# Minibinder substitutions against ATP phosphoribosyltransferase

The target was a bacterial ATP phosphoribosyltransferase.

Target sequence: MKKNLSIALPTGRLLKKIVELLKEKGILEEDYEKLSKSRKLIFERNGFRLILAKPFDIPIYVSRRAADLGIAGNDVIWERKEDVYEIADLGIGKCELVLAAPADKGLSFEKELLWGKKLGTKYPKIAEDFLNYQGIQMDIVKLYGSVEIAPLVNLVDVILDLKETGRTLKENNLVIIKTIAQVSARLIVNPVCYKNRTNEILEIASLLEGSETN

Starting binder: MAHYGILVRKSEDGKQLIADILLNYIAVERIRRNPDGTLEEPERLRDGMDDEILQEYYLIAKDILQKRLNR

The two are predicted to dock like this:
């Protein structure tokens, strides 16, 4: 008898919609409110082992097979660079990864204007890869949070950050100078698990993909 | 150091399954599966990926596209 597949689920902003999806698809029976009152971080439901973990840890849980599957935003997946496959887009947590700058500084996405400027971000690996691909040299400053205030206090010139509605950027007099990528929750899998249990994994991918928005 | 990836998703109209092979978060090759299960010829979107690495990701993408169920 095969072991139950495990799924690492991110705590934080995505969890409610993920729980709603899993309940809709029969993997969970409780709603988010009931689940959030529990103190258990690992539990079994309907033939799955579910593991709650911090979003930035999800990729390493999957790559080192602490979990077979995981759900994480592609911003996290790309920043962590773990050896995993992205096998479905769940359509949950849609937002954009953007470069933004103060409106009054006249910056645009042009190599000559950005060269040598400071870029503040929670995502230094994505920033480095993107700038290298574009051929732009910037001084990357890693920030752990409150990225939007960094240009206002002259810590950096530009930020790379998530934008959902743009309200926070607008309220802080920031304008988008480049949209880098679309972000959403993705289903990831350990490569060895994919090869060993392909049909099961792909059935789960089909079950979870895009169902929320349709 | 280069970042390599794959993303499998539905097309905007929901009729095709798409696999994008990524180099540094930019799609370099795209493979589409039609509703009847046939795969279109791969579309090269950009140059720059090592041919052996591209072939490895293409085989994974093709396997996923051929085996993925419609739901």
């Amino acid at each position: 008898m095969k072991k139950n597949l495990s799924i690492a689920l991110p705590t934080g902003r995505l969890l409610k919609k993920i729980v709603e999806l899993l309940k809709e698809k029969g993997i969970l029976e409780e709603d988010y409110e009931k689940l959030s009152k529990s103190r258990k971080l690992i539990f079994e439901r309907n033939g799955f082992r579910l593991i709650l973990a911090k979003p930035f840890d999800i990729p390493i849980y999957v790559s080192r097979r602490a979990a077979d599957l995981g759900i994480a935003g592609n911003d996290v997946i790309w920043e962590r660079k773990e050896d995993v496959y992205e096998i479905a887009d769940l359509g949950i947590g849609k937002c954009e990864l953007v470069l933004a700058a103060p409106a009054d500084k006249g910056l645009s996405f042009e190599k000559e204007l950005l060269w040598g400027k400071k870029l503040g971000t929670k995502y230094p690996k994505i920033a480095e890869d993107f700038l290298n691909y574009q051929g732009i040299q910037m001084d990357i400053v890693k920030l752990y949070g409150s990225v939007e205030i960094a240009p206002l206090v002259n810590l950096v010139d530009v930020i790379l950050d998530l934008k959902e509605t743009g309200r926070t950027l607008k309220e802080n007099n920031l304008v988008i100078i480049k949209t880098i990528a679309q972000v959403s929750a993705r289903l990831i899998v350990n490569p060895v698990c994919y090869k060993n249990r392909t049909n099961e994994i792909l059935e789960i991918a089909s079950l979870l993909e895009g169902s929320e928005t349709n | 150091m280069a970042h390599y990836g794959i993303l499998v998703r539905k097309s905007e109209d929901g009729k095709q399954l798409i696999a994008d092979i990524l180099l540094n978060y930019i799609a370099v090759e795209r493979i589409r599966r039609n509703p009847d299960g046939t795969l279109e010829e791969p579309e090269r979107l950009r140059d720059g990926m090592d041919d052996e690495i591209l072939q490895e990701y293409y085989l994974i993408a093709k396997d996923i596209l051929q085996k993925r169920l419609n739901r």

All structures and binding effects described here were predicted by computation, not measured.

Mutant 1. L69A shortened a loop residue near the binder's C-terminus. Leu69 had rested against the target's Glu203 and hydrogen-bonded through its backbone to Ser206. Predicted affinity worsened relative to the starting design, which remained the template (the best design so far). The mutant could not be placed reliably on the target, so alanine being too small was only a tentative explanation.

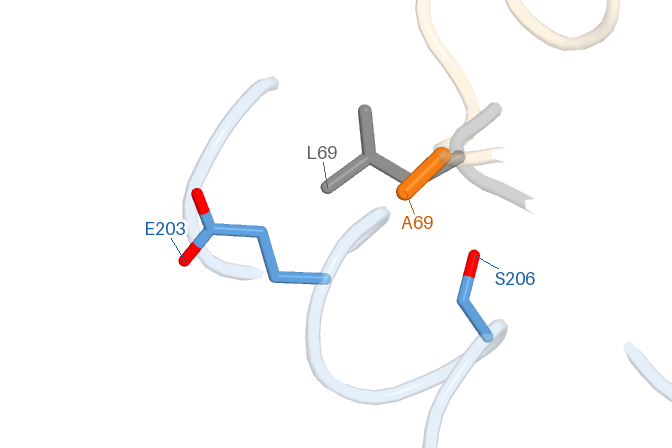
L69A beside target Glu203 and Ser206, with the old side chain gray, the new one orange and target residues blue. The close-ups each come from a single predicted structure, whose polar contacts are dashed; the text follows the consensus of the predictions, so the two can differ.

Mutant 2. R9H altered the binder's first strand, where Arg9 had only grazed the target's Asp89 and Glu209. With this substitution, the binder was expected to bind much more tightly, and it became the template. His9 was just as peripheral. Elsewhere, hydrogen bonds were lost between binder Lys10's backbone and target Glu209, and between binder Tyr25 and the backbone of target Trp78. The contacts did not explain the gain.

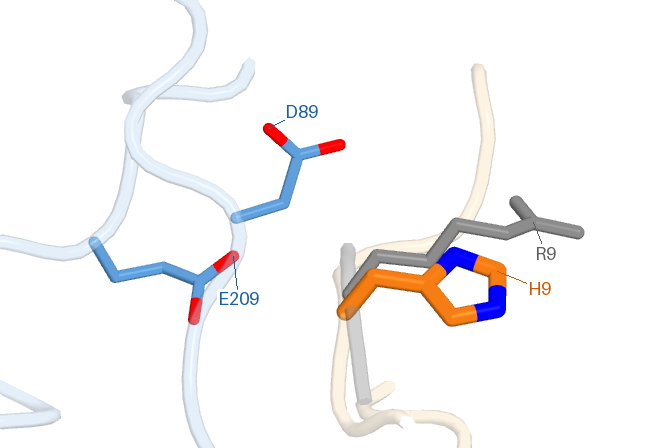
R9H with target Asp89 and Glu209.

Mutant 3. K67R changed a residue of the binder's helix that had brushed the target's Thr198, Asn199 and Leu202. It hurt predicted binding badly and was discarded. Arg67 kept the positive charge and lay more fully against Thr198 and Leu202. Its broader tip may have fitted poorly beside this target helix despite the added contact.

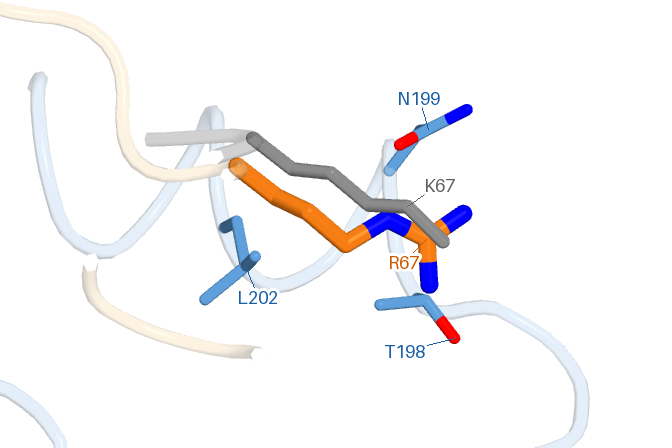
K67R with target Thr198, Asn199 and Leu202.

Mutant 4. L69Y put an aromatic ring in place of binder Leu69, whose steady contact in this template was its backbone hydrogen bond to the target's Ser206. The outcome was likely looser binding, and the template stood. Tyr69 kept that bond and leaned on Glu203 and Ser206, but binder Arg71 lost its contact with Ser206. The large ring may have gained its place at this neighbour's expense.

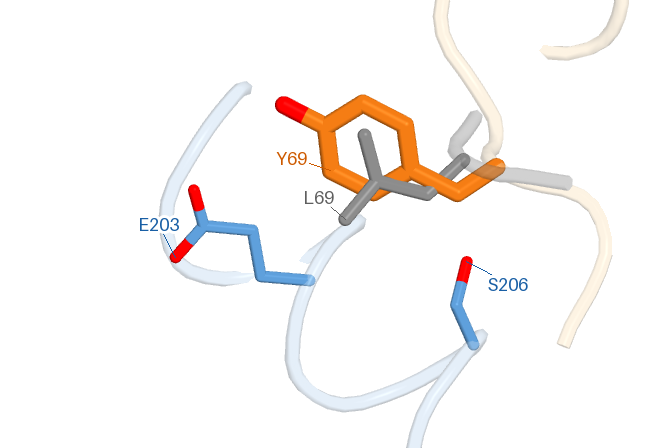
L69Y with target Glu203 and Ser206.

Mutant 5. L69E introduced an acid at the same loop position, where leucine's backbone had bonded to the target's Ser206. Against the template, it likely lost on binding by a wide margin and was dropped. The backbone bond survived, but Glu69 sat close to the target's Glu203, making repulsion between the negative charges a probable cause.

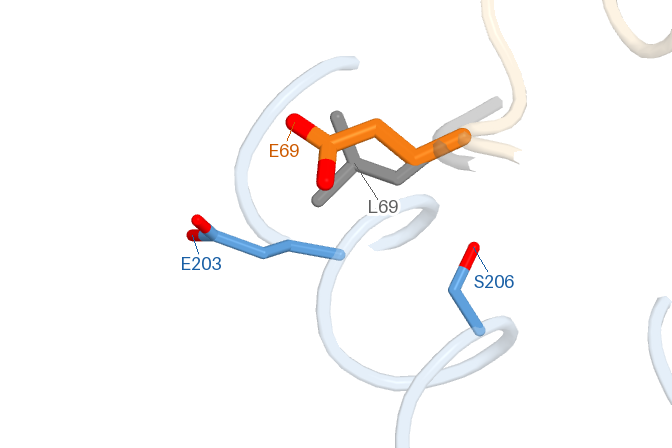
L69E with target Glu203 and Ser206.

Mutant 6. K67Y exchanged the binder's helical lysine, lightly in contact with target Thr198, Asn199 and Leu202, for tyrosine. This variant was predicted to be a far weaker binder than the template and was set aside. No dependable bound arrangement emerged. Together with K67R, this suggested that the position preferred slender, flexible lysine to side chains with broad, flat ends.

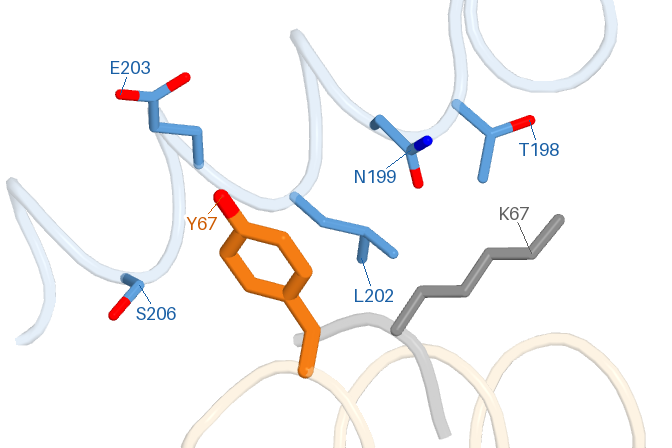
K67Y with target Thr198, Asn199, Leu202, Glu203 and Ser206.

Mutant 7. D51P replaced an aspartate early in the binder's helix that had no consistent contact with the target. Predicted affinity improved, and the substitution joined R9H in the template. Pro51 also stayed clear of the target, so any benefit was presumably indirect. Proline restricts the backbone and is often well tolerated at the beginning of a helix, where it may have steadied the fold.

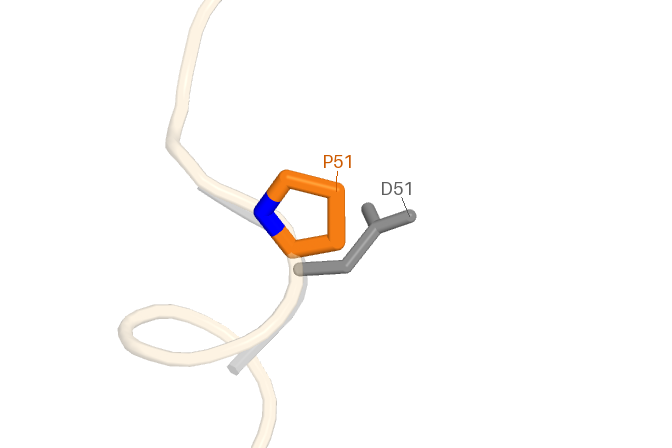
D51P, with no target residue near enough to be drawn.

Mutant 8. L7F enlarged a residue of the binder's first strand that had lain against the target's Glu86 and Arg186. With phenylalanine, the binder was expected to bind far more tightly, and this became the template. Phe7 retained those contacts and also reached Asp89. The ring probably covered the target's strands more fully, and aromatic faces can interact favorably with arginine.

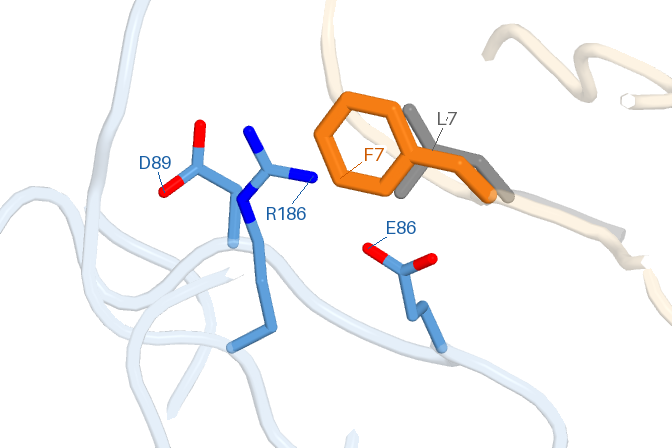
L7F with target Glu86, Asp89 and Arg186.

Mutant 9. R46I removed a charge from a binder loop, where Arg46 had rested on the target's helical Tyr133. It made little difference to predicted binding and was not adopted. Ile46 met the same ring, suggesting that nonpolar contact served about as well as anything arginine's charge supplied.

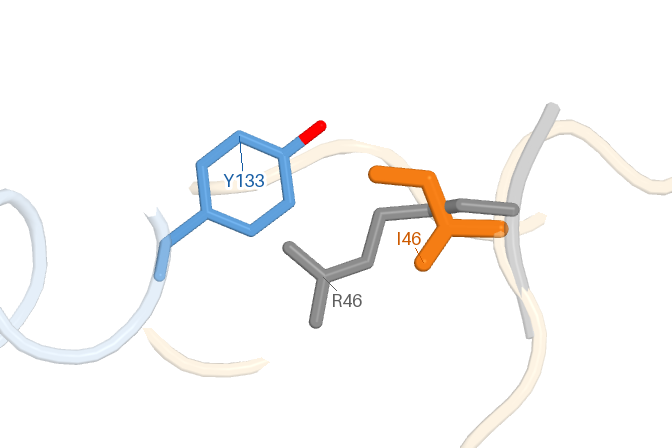
R46I with target Tyr133.

Mutant 10. K10R swapped one basic residue for another on the binder's first strand, where Lys10 had touched Glu209 in a target loop. The result was binding likely on par with the template, so lysine stayed. Arg10 formed a salt bridge with Glu209, and binder Arg68 gained contact with target Leu202. Salt bridges near a protein's surface compete with water, which may explain the lack of benefit.

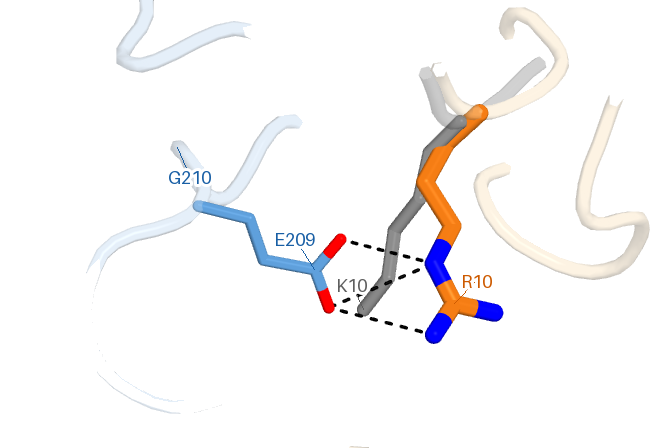
K10R with target Glu209 and Gly210.

Mutant 11. R68M replaced a well-connected residue just past the binder's helix. Arg68 had hydrogen-bonded to the target's Ser206 and the backbone of Ile87, formed a salt bridge with Glu209, and lain along Ala205, Ser206 and Glu209. Against the template, the mutant likely tied on binding and was not carried forward. Met68 kept only the packing against Ala205 and Ser206. Arginine's polar bonds may have done little more than repay the cost of shedding its water.

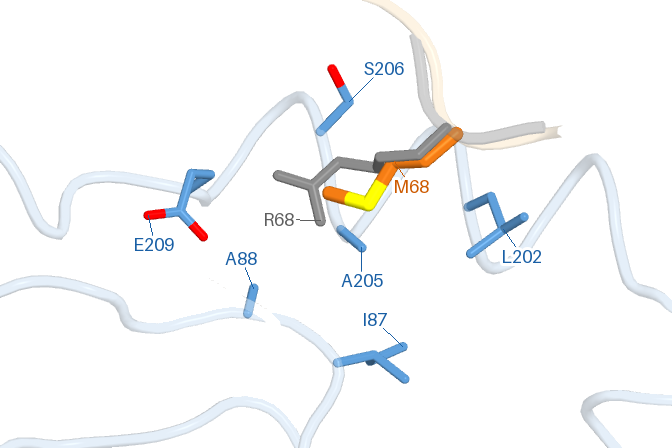
R68M with target Ile87, Ala88, Leu202, Ala205, Ser206 and Glu209.

Mutant 12. I60Y changed a residue of the binder's helix that had sat against Tyr85 on a target strand. This variant was modelled as a weaker binder than the template, and isoleucine was retained. Tyr60 still met Tyr85 but found no new partner. The contacts gave no clear cause, though compact isoleucine may have fitted the space better.

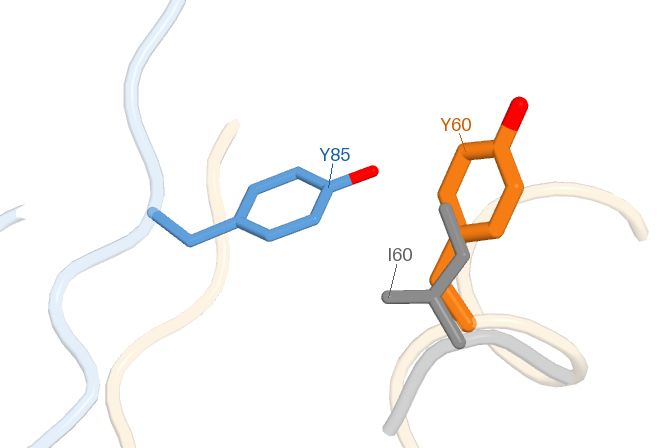
I60Y with target Tyr85.

Mutant 13. L69H placed histidine in the binder's terminal loop, where Leu69 had made its backbone hydrogen bond to the target's Ser206. Predicted affinity was maintained, and the template was left alone. His69 preserved the bond, but so had tyrosine and glutamate. The series therefore suggested that the side chain mattered too, with medium size and no negative charge being acceptable.

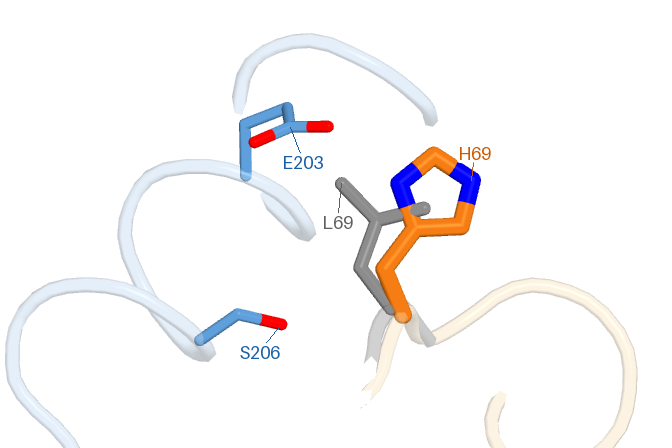
L69H with target Glu203 and Ser206.

Mutant 14. H9F revisited the binder's first strand, where His9 had only skimmed the target's Asp89 and Glu209. With phenylalanine, the binder was expected to bind about as tightly, and histidine was kept. Phe9 remained marginal to the interface, while binder Lys10 recovered its backbone hydrogen bond to Glu209. The earlier gain thus seemed to come from removing arginine or introducing a ring, rather than from histidine's polar atoms.

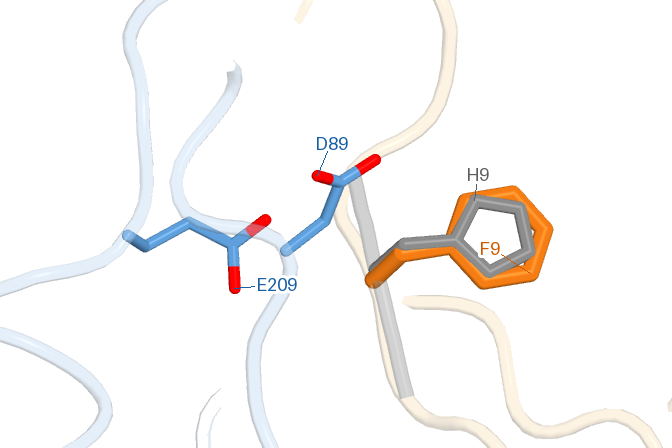
H9F with target Asp89 and Glu209.

Mutant 15. D63A removed a carboxylate from the binder's helix that had hydrogen-bonded to the target's helical Tyr194. It severely hurt predicted binding and was rejected. The mutant's position on the target was uncertain, leaving no trustworthy contacts to compare. Alanine's side chain cannot accept a hydrogen bond, so losing the link to Tyr194 was a plausible cause.

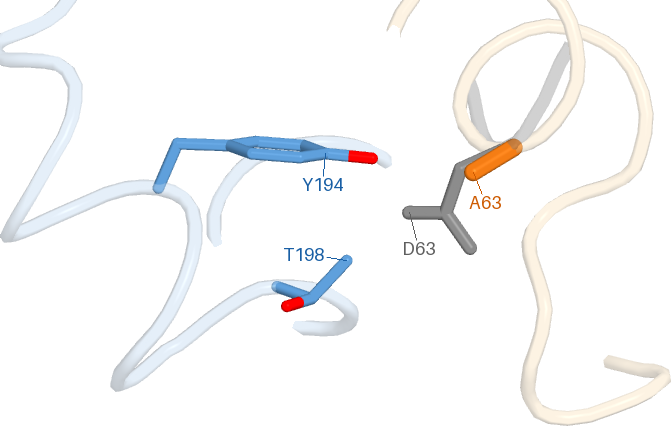
D63A, laid onto the template's pose, with target Tyr194 and Thr198.

Mutant 16. R71Q neutralized the side chain of the binder's C-terminal residue, which had leaned on the target's Ser206. Binding came out likely level with the template, which was unchanged. Gln71 made the same contact, so a positive side chain appeared unnecessary here.

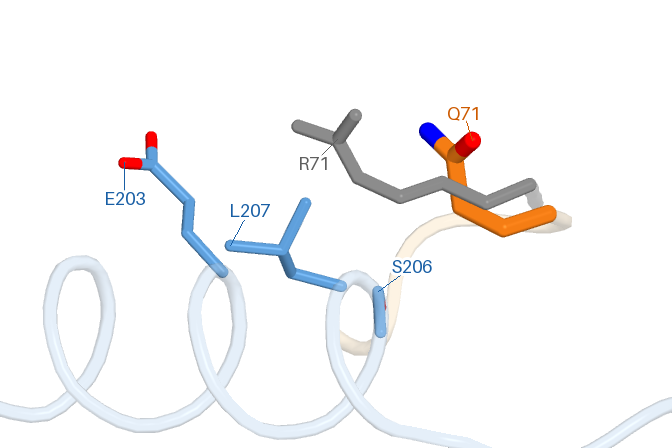
R71Q with target Glu203, Ser206 and Leu207.

Mutant 17. N24D added a negative charge to a binder loop, where Asn24 had hydrogen-bonded to the target's Lys81 and touched Asp129. Against the template, it likely tied on binding and was not taken up. Asp24 formed a salt bridge with Lys81 but also lay against the like-charged Asp129. Attraction and repulsion may have cancelled.

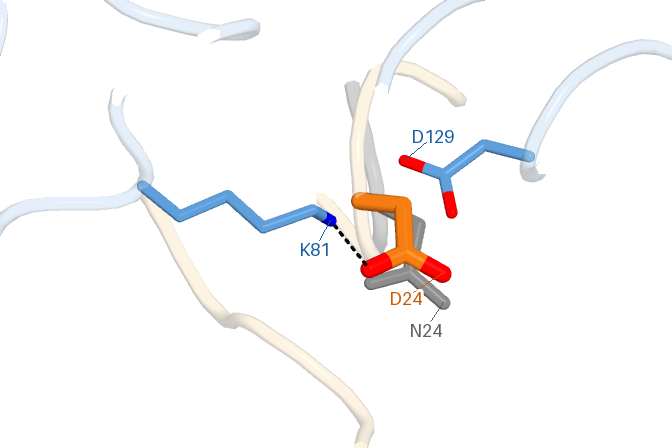
N24D with target Lys81 and Asp129.

The best design overall was mutant 8, carrying L7F, R9H and D51P. It was predicted to bind far better than the starting design, with a confidently modelled interface.

Final binder: MAHYGIFVHKSEDGKQLIADILLNYIAVERIRRNPDGTLEEPERLRDGMDPEILQEYYLIAKDILQKRLNR

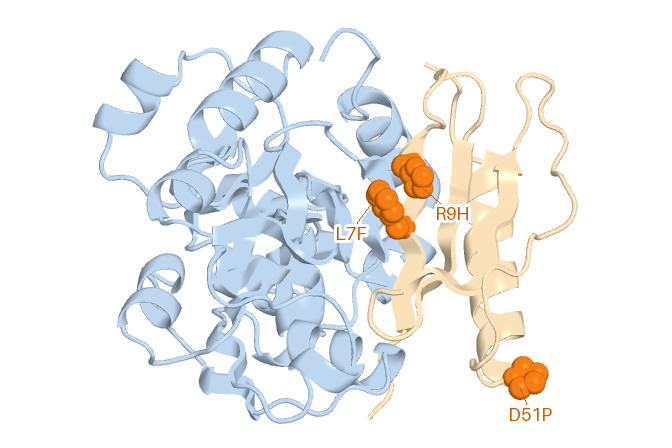
The whole final complex, with the target pale blue, the binder pale orange and side chains that differ from the start shown as orange spheres.

In the final model, binder Ile6 and Val8 paired through their backbones with the target's strand at Glu86, and Val8 also touched Ile87. Binder Tyr25 lay among target Trp78, Asp129, Phe130 and Ile180, while Ile26 met Tyr133, Ile64 met Tyr194, and His3 hydrogen-bonded to the backbone of Lys81 and Glu82. None of these binder positions was varied, so their importance rested on the model alone.

Among the binder positions tested, the predictions favored phenylalanine at 7 over target Glu86, Asp89 and Arg186, a compact hydrophobic residue at 60 against Tyr85, and a hydrogen-bond acceptor, aspartate, at 63 for Tyr194. They also favored lysine at 67, leucine or histidine at 69, histidine or phenylalanine at 9, and proline at 51, away from the interface. Positions 10, 24, 46, 68 and 71 tolerated the alternatives tried, and new salt bridges brought no clear predicted gain. The choices to avoid, by these predictions, were arginine at 9, tyrosine at 60, alanine at 63, arginine or tyrosine at 67, and alanine, tyrosine or especially glutamate at 69, next to the target's Glu203.